# Fitting a helical minibinder to a tail assembly chaperone

A protein surface that mixes oily and charged side chains poses an awkward problem. Covering the oily parts is usually rewarding, but it can also strip water from nearby charges, which then need new partners. The site on this target, a tail assembly chaperone, is such a mixture: mostly helical, with methionines, leucines and aromatic rings lying among acidic and other polar residues.

The target sequence: MGKFEFRKHGILLDIEGVQVTVPATVEYAKRLEDAGEKMRAFGAQLKEEKDVEKGIDFMLDILDDLLGEDVVDAITAERDVDIYDCLDLVMYISQEVQTYHAERANSYKKPVPRSTQPSAPMAQAAVENRAARRARERAERRRK

The starting design, a 90-residue minibinder: SEYERAIIEAFKQIFKIIVGFALGAPAEILAKDIKELKKLLKEFIEAYENIKDEKEKERLKKQFKERKMRVEQFIAAFEKFLKKVEEAEQ

All the structures and binding effects described here came from computational prediction, and none from a laboratory measurement. Each candidate made one swap in the working design, meaning the best sequence up to that point. At the outset this was the starting design, which could not be placed on the target with confidence.

## Nonpolar side chains on the first and third helices

With p.Leu23Asn made, the binder was predicted to grip the target about as tightly as the working design did. The swap exchanged an oily side chain on the binder's first helix for a small amide. Neither version had a reliable placement, so there were no contacts to compare, and leucine stayed.

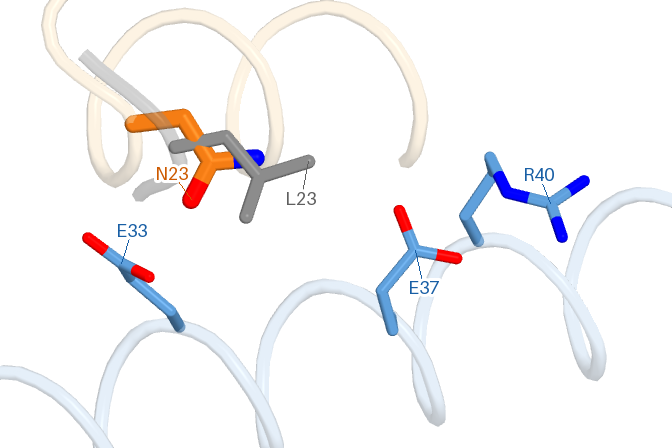
The p.Leu23Asn swap, with the old side chain in gray, the new one in orange, and target Glu33, Glu37 and Arg40 in blue. Dashes in these pictures mark polar contacts in a single prediction; the text follows the consensus of the predictions, so the two can differ.

The modelled complex bearing p.Phe74Tyr was likely no different in tightness from that of the working design. Adding a hydroxyl to this ring on the binder's third helix left the binding arrangement unresolved, and the swap was set aside.

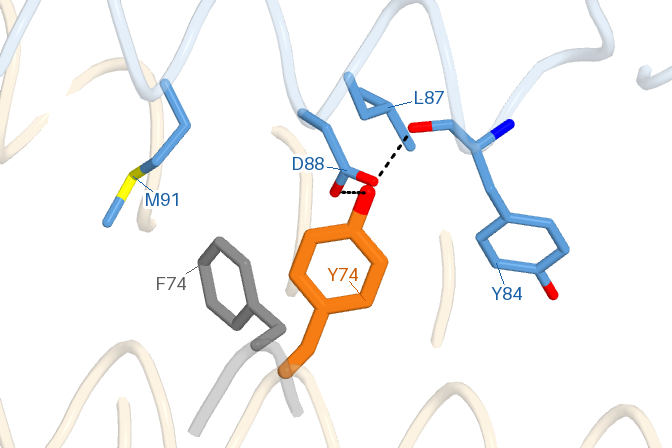
A close-up of p.Phe74Tyr with target Tyr84, Leu87, Asp88 and Met91.

Making p.Ile8Ser in the binder's first helix sent predicted binding down. Serine offers less oily surface than isoleucine and tends to suit helices less well. Either could have mattered, but without a dependable placement for either version, no contact explained the loss. Isoleucine was kept.

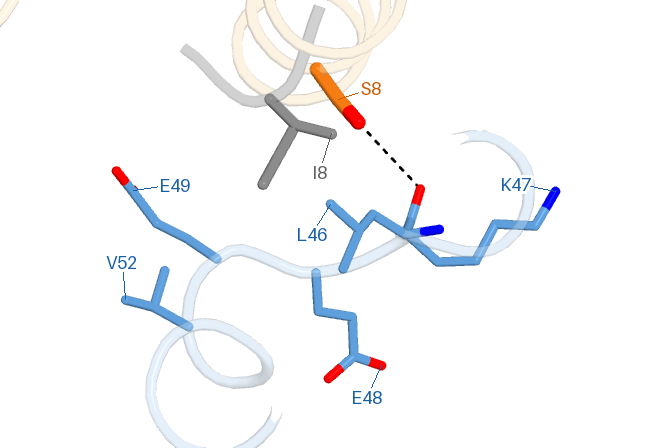
The p.Ile8Ser swap with target Leu46, Lys47, Glu48, Glu49 and Val52.

## The charged borders of the site

For p.Glu66Tyr, on the binder's third helix, the computed binding verdict was strongly favorable. The binder now took a well-defined position, with its Tyr66 hydrogen bonding to target Asp82 and resting against target Tyr84. Glutamate would plausibly have been repelled by that aspartate, whereas tyrosine offered a neutral hydrogen bond donor on a flat ring. This candidate became the working design.

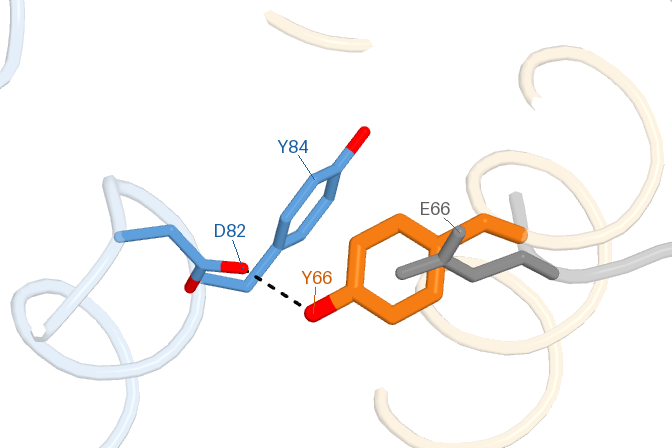
The p.Glu66Tyr swap with target Asp82 and Tyr84.

Set against the new working design, the p.Arg67Tyr variant showed inferior predicted binding. Binder Arg67 had formed a salt bridge with target Glu49. Tyrosine made a hydrogen bond to the same glutamate and leaned on target Tyr84, and the binder shifted. The new contacts apparently did not repay the loss of a charge pair, so arginine remained.

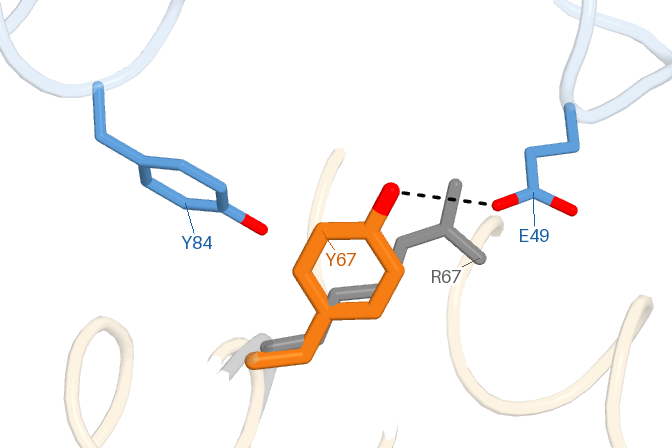
A close-up of p.Arg67Tyr with target Glu49 and Tyr84.

The sequence containing p.Leu23Gln was predicted to bind with roughly unchanged tightness. Like leucine, glutamine lay against target Glu33, and it added hydrogen bonds to target Glu37 and Arg40 as the binder moved. Polar groups give up bonds to water when they pair with each other, which may explain the lack of a net gain. The swap was not kept.

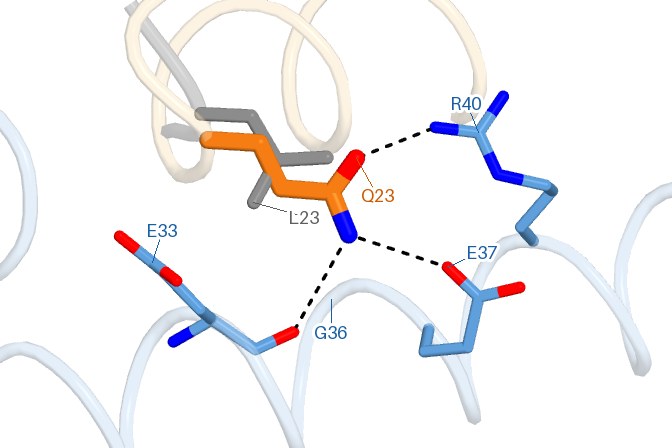
The p.Leu23Gln swap with target Glu33, Gly36, Glu37 and Arg40.

Once p.Tyr66Arg was made, the binder was expected to grip far more loosely than the working design. Tyrosine's hydrogen bond to target Asp82 and its contact with target Tyr84 gave way to a complex with no trustworthy arrangement. A positive charge near an aspartate sounds attractive, but charge alone seemed unable to replace tyrosine's fit. Tyrosine stayed.

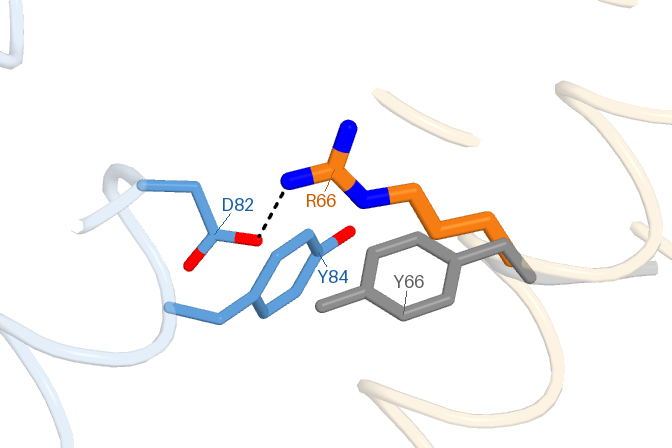
A view of p.Tyr66Arg with target Asp82 and Tyr84.

## Around target Tyr84 and Leu87

The modelled complex bearing p.Phe11Leu was likely much tighter than that of the working design. On the binder's first helix, Phe11 had touched target Val52, Ile83, Tyr84 and Leu87. Leucine kept all but Leu87, the binder repositioned, and a backbone hydrogen bond from binder Phe21 to target Gln98 disappeared.

Those losses did not themselves explain the gain. One reading is that a smaller, still oily side chain let the helix settle more comfortably. The swap joined Tyr66 in the working design.

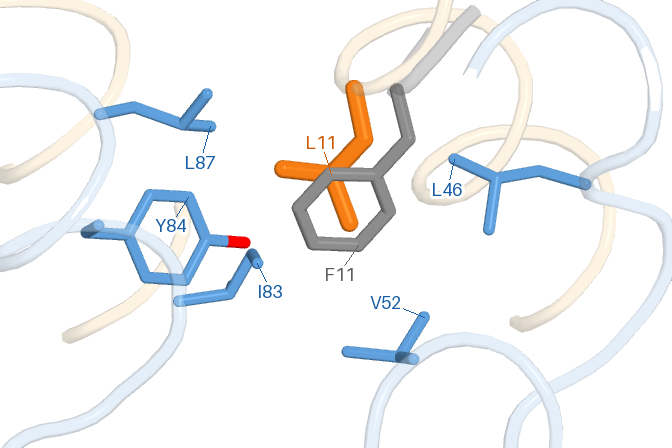
The p.Phe11Leu swap with target Leu46, Val52, Ile83, Tyr84 and Leu87.

Putting p.Tyr66Trp into this binder sent predicted binding sharply down. Tryptophan lay against target Asp82 and Tyr84 but lacked tyrosine's hydrogen bond to the aspartate. Elsewhere, binder Leu11 reached target Leu46, and the backbone bond from binder Phe21 to target Gln98 returned, without rescuing the candidate. An aromatic ring alone seemed insufficient, suggesting that tyrosine's hydroxyl or its particular shape mattered. Tyrosine was retained.

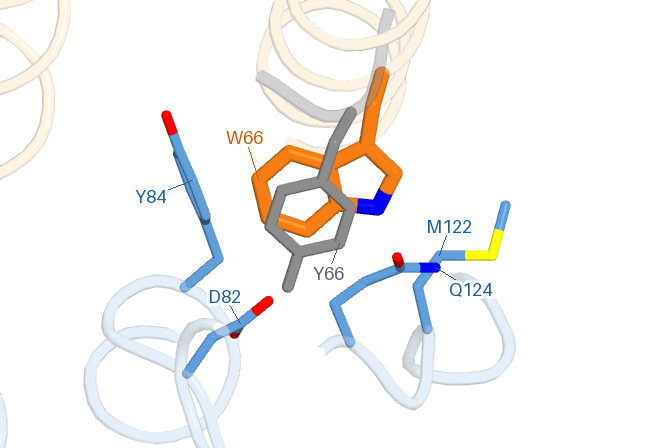
A close-up of p.Tyr66Trp with target residues including Asp82 and Tyr84.

For p.Phe74Trp, the computed binding verdict was unfavorable. Binder Phe74 had touched target Met91, and tryptophan extended that contact to target Leu87 and Asp88, hydrogen bonding to the latter. Binder Phe81 also gained contact with Met91, but binder Phe21 came away from target Ser94, Gln95 and Gln98. The larger ring may have won its local contacts at the expense of the first helix, and it was dropped.

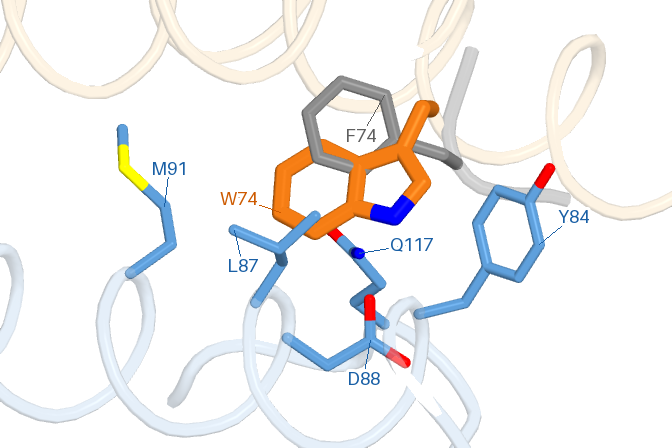
The p.Phe74Trp swap with target residues including Tyr84, Leu87, Asp88 and Met91.

Compared with the working design, the p.Ile18Val variant was practically indistinguishable in predicted binding. On the binder's first helix, isoleucine had met target Met39, Leu87 and Met91. Valine traded Met91 for target Val90, and binder Phe21 regained its backbone bond to target Gln98. Either branched, oily side chain appeared to serve, and isoleucine stayed.

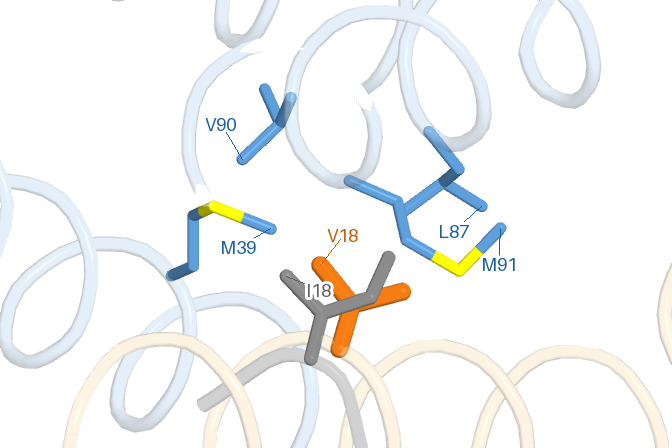
A view of p.Ile18Val with target Met39, Leu87, Val90 and Met91.

The sequence containing p.Leu11Arg was predicted to bind far more loosely. Leucine had nestled among target Val52, Ile83 and Tyr84, whereas the arginine version could no longer be reliably positioned. Burying a long, charged side chain among nonpolar neighbors is costly, which probably accounted for the drop. Leucine was kept.

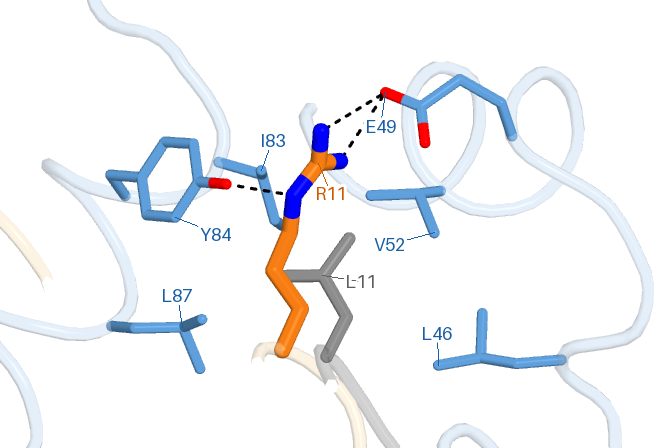
The p.Leu11Arg swap with target Leu46, Glu49, Val52, Ile83, Tyr84 and Leu87.

## Along the target helix bearing Gly36 and Met39

With p.Leu23Gly made, the binder was expected to hold on about as tightly as the working design. Leucine's contact with target Glu33 vanished, and glycine found no consistent partner. Together with the asparagine and glutamine candidates, this suggested that the side chain at binder position 23 contributed little. The working design did not change.

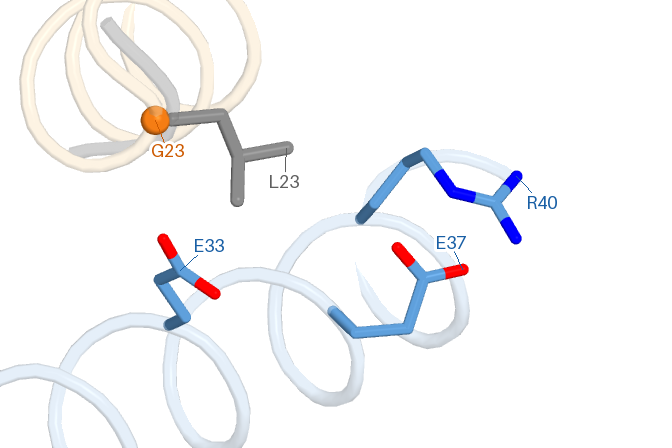
A close-up of p.Leu23Gly with target Glu33, Glu37 and Arg40.

The computed complex bearing p.Val19Thr was likely about as tight as that of the working design. Valine, on the binder's first helix, had covered target Gly36, Met39 and Arg40. The similarly shaped threonine lost Met39 but added a hydrogen bond to the backbone of Arg40. The two effects may have cancelled, and valine remained.

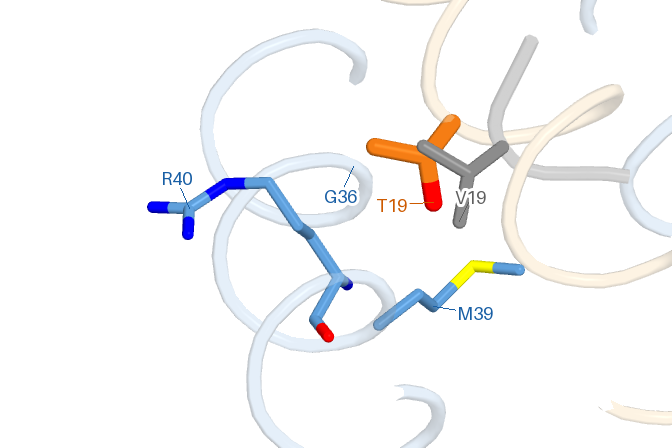
The p.Val19Thr swap with target Gly36, Met39 and Arg40.

Introducing p.Ala22Ile into the binder's first helix sent predicted binding up. Alanine had only grazed target Glu33 and Ser94, while isoleucine settled against target Leu32 and Gly36. Glycine leaves a shallow hollow on a helix, and the larger oily side chain plausibly filled it. Although binder Phe74 lost contact with target Met91, the swap was carried forward alongside Leu11 and Tyr66 in the working design.

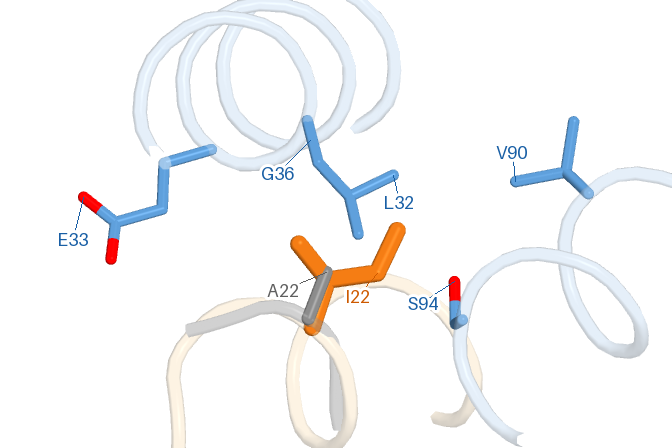
A view of p.Ala22Ile with target Leu32, Glu33, Gly36, Val90 and Ser94.

For p.Phe15Trp, the predicted binding verdict was neutral. Phe15, in the middle of the binder's first helix, had sat among target Met39, Phe42, Gly43, Leu46, Met59 and Leu87. Tryptophan kept these, reached target Phe58 and Ile83, and hydrogen bonded to the backbone of Met39.

Binder Leu23 also gained target Gly36 and Glu37, but binder Ile8, Ile18 and Val19 lost touch with target Leu46, Met39 and Gly36, respectively. The bigger ring seemed to redistribute the packing without improving it, so phenylalanine stayed.

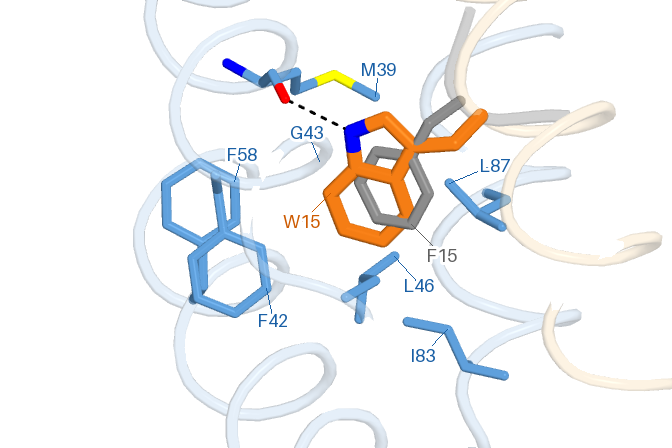
The p.Phe15Trp swap with target Met39, Phe42, Gly43, Leu46, Phe58, Ile83 and Leu87.

## The target stretch from Asp82 to Gln98

Set beside the working design, the p.Phe21Leu variant showed much the same modelled binding. The ring on the binder's first helix had spread across target Met91, Ser94, Gln95 and Gln98, and leucine retained only Ser94. Binder Phe74 regained Met91, perhaps compensating in part. The swap was not adopted.

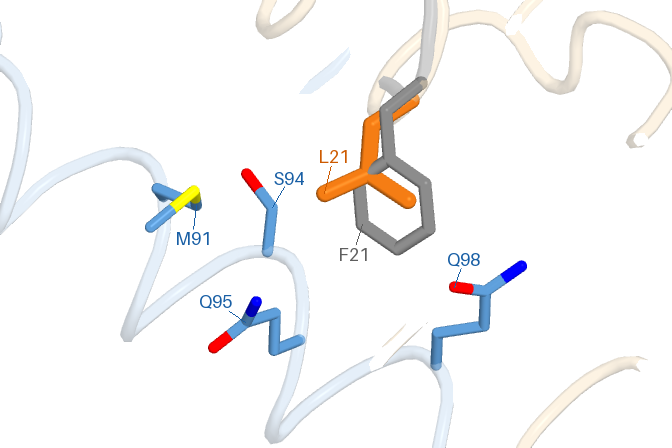
A close-up of p.Phe21Leu with target Met91, Ser94, Gln95 and Gln98.

The sequence containing p.Tyr66Arg, this time in a binder with Leu11 and Ile22, was predicted to bind more loosely. Tyrosine had both touched and hydrogen bonded to target Asp82, and arginine formed a salt bridge there instead. Binder Ile14 gained target Tyr84, and binder Phe21 recovered its backbone bond to target Gln98.

The intervening swaps may have held the binder in place where this change had earlier unsettled it. Even so, the charge pair appeared a poorer match than tyrosine, which was kept.

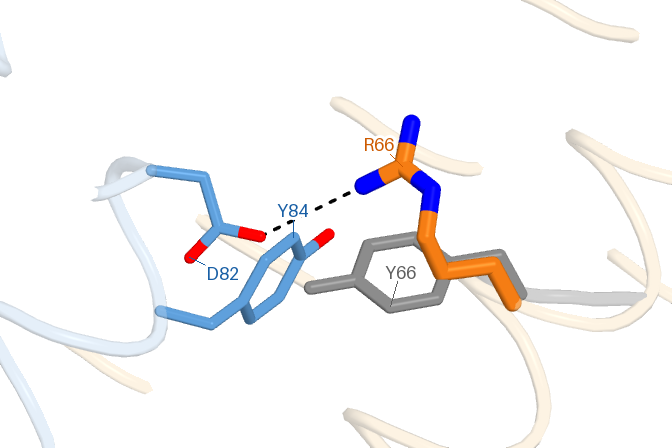
The p.Tyr66Arg swap with target Asp82 and Tyr84.

Once p.Phe81Met was made, the binder was expected to grip about as tightly as the working design. Methionine preserved this third-helix position's contact with target Gln95 and added target Met91. Binder Phe74 gained target Tyr84 and Leu87, while binder Phe21 lost target Met91 and Ser94 but formed its backbone bond to target Gln98. The exchanges apparently balanced, and phenylalanine remained.

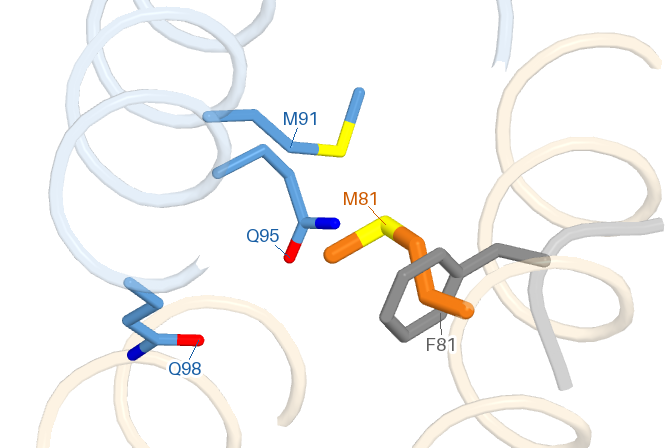
A view of p.Phe81Met with target Met91, Gln95 and Gln98.

## The interface as a whole

The best design overall carried p.Phe11Leu + p.Ala22Ile + p.Glu66Tyr. It was predicted to bind far better than the starting design, through a confidently modelled interface.

Its sequence: SEYERAIIEALKQIFKIIVGFILGAPAEILAKDIKELKKLLKEFIEAYENIKDEKEKERLKKQFKYRKMRVEQFIAAFEKFLKKVEEAEQ

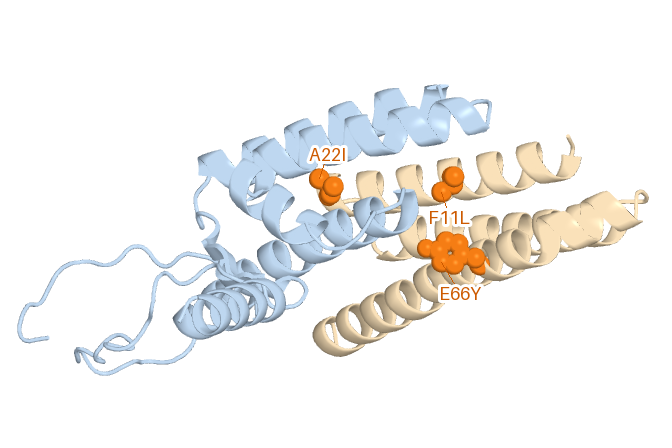
The whole final complex, with the target in pale blue, the binder in pale orange, and side chains that differ from the start as orange spheres.

The predictions favored a binder that laid an oily stripe along the target, formed by Ile8, Leu11, Phe15, Ile18, Val19 and Ile22 of its first helix. Size mattered locally: binder position 11 did far better with leucine than with phenylalanine or arginine, while position 22 preferred isoleucine to alanine. Position 15 accepted either large aromatic tried, and positions 18 and 19 tolerated similarly branched replacements. Binder positions 21 and 81 accepted nonaromatic, oily substitutes, and position 23 was indifferent to every swap tried.

On the binder's third helix, the predictions favored specific partners for the target's acids. The clearest preference was tyrosine at position 66, donating a hydrogen bond to target Asp82. Arginine at binder position 67, paired with target Glu49, outdid tyrosine. Binder Arg70 formed salt bridges with target Asp82, Asp85 and Asp88, though no candidate tested its contribution.

The binder choices that the predictions disfavored were serine at position 8, a charge or bulky ring at 11, glutamate, arginine or tryptophan at 66, tyrosine at 67, and tryptophan at 74. Extra contacts alone were a poor guide to predicted binding, and a side chain was best judged by how well it fitted its own patch and by what happened to the rest of the interface.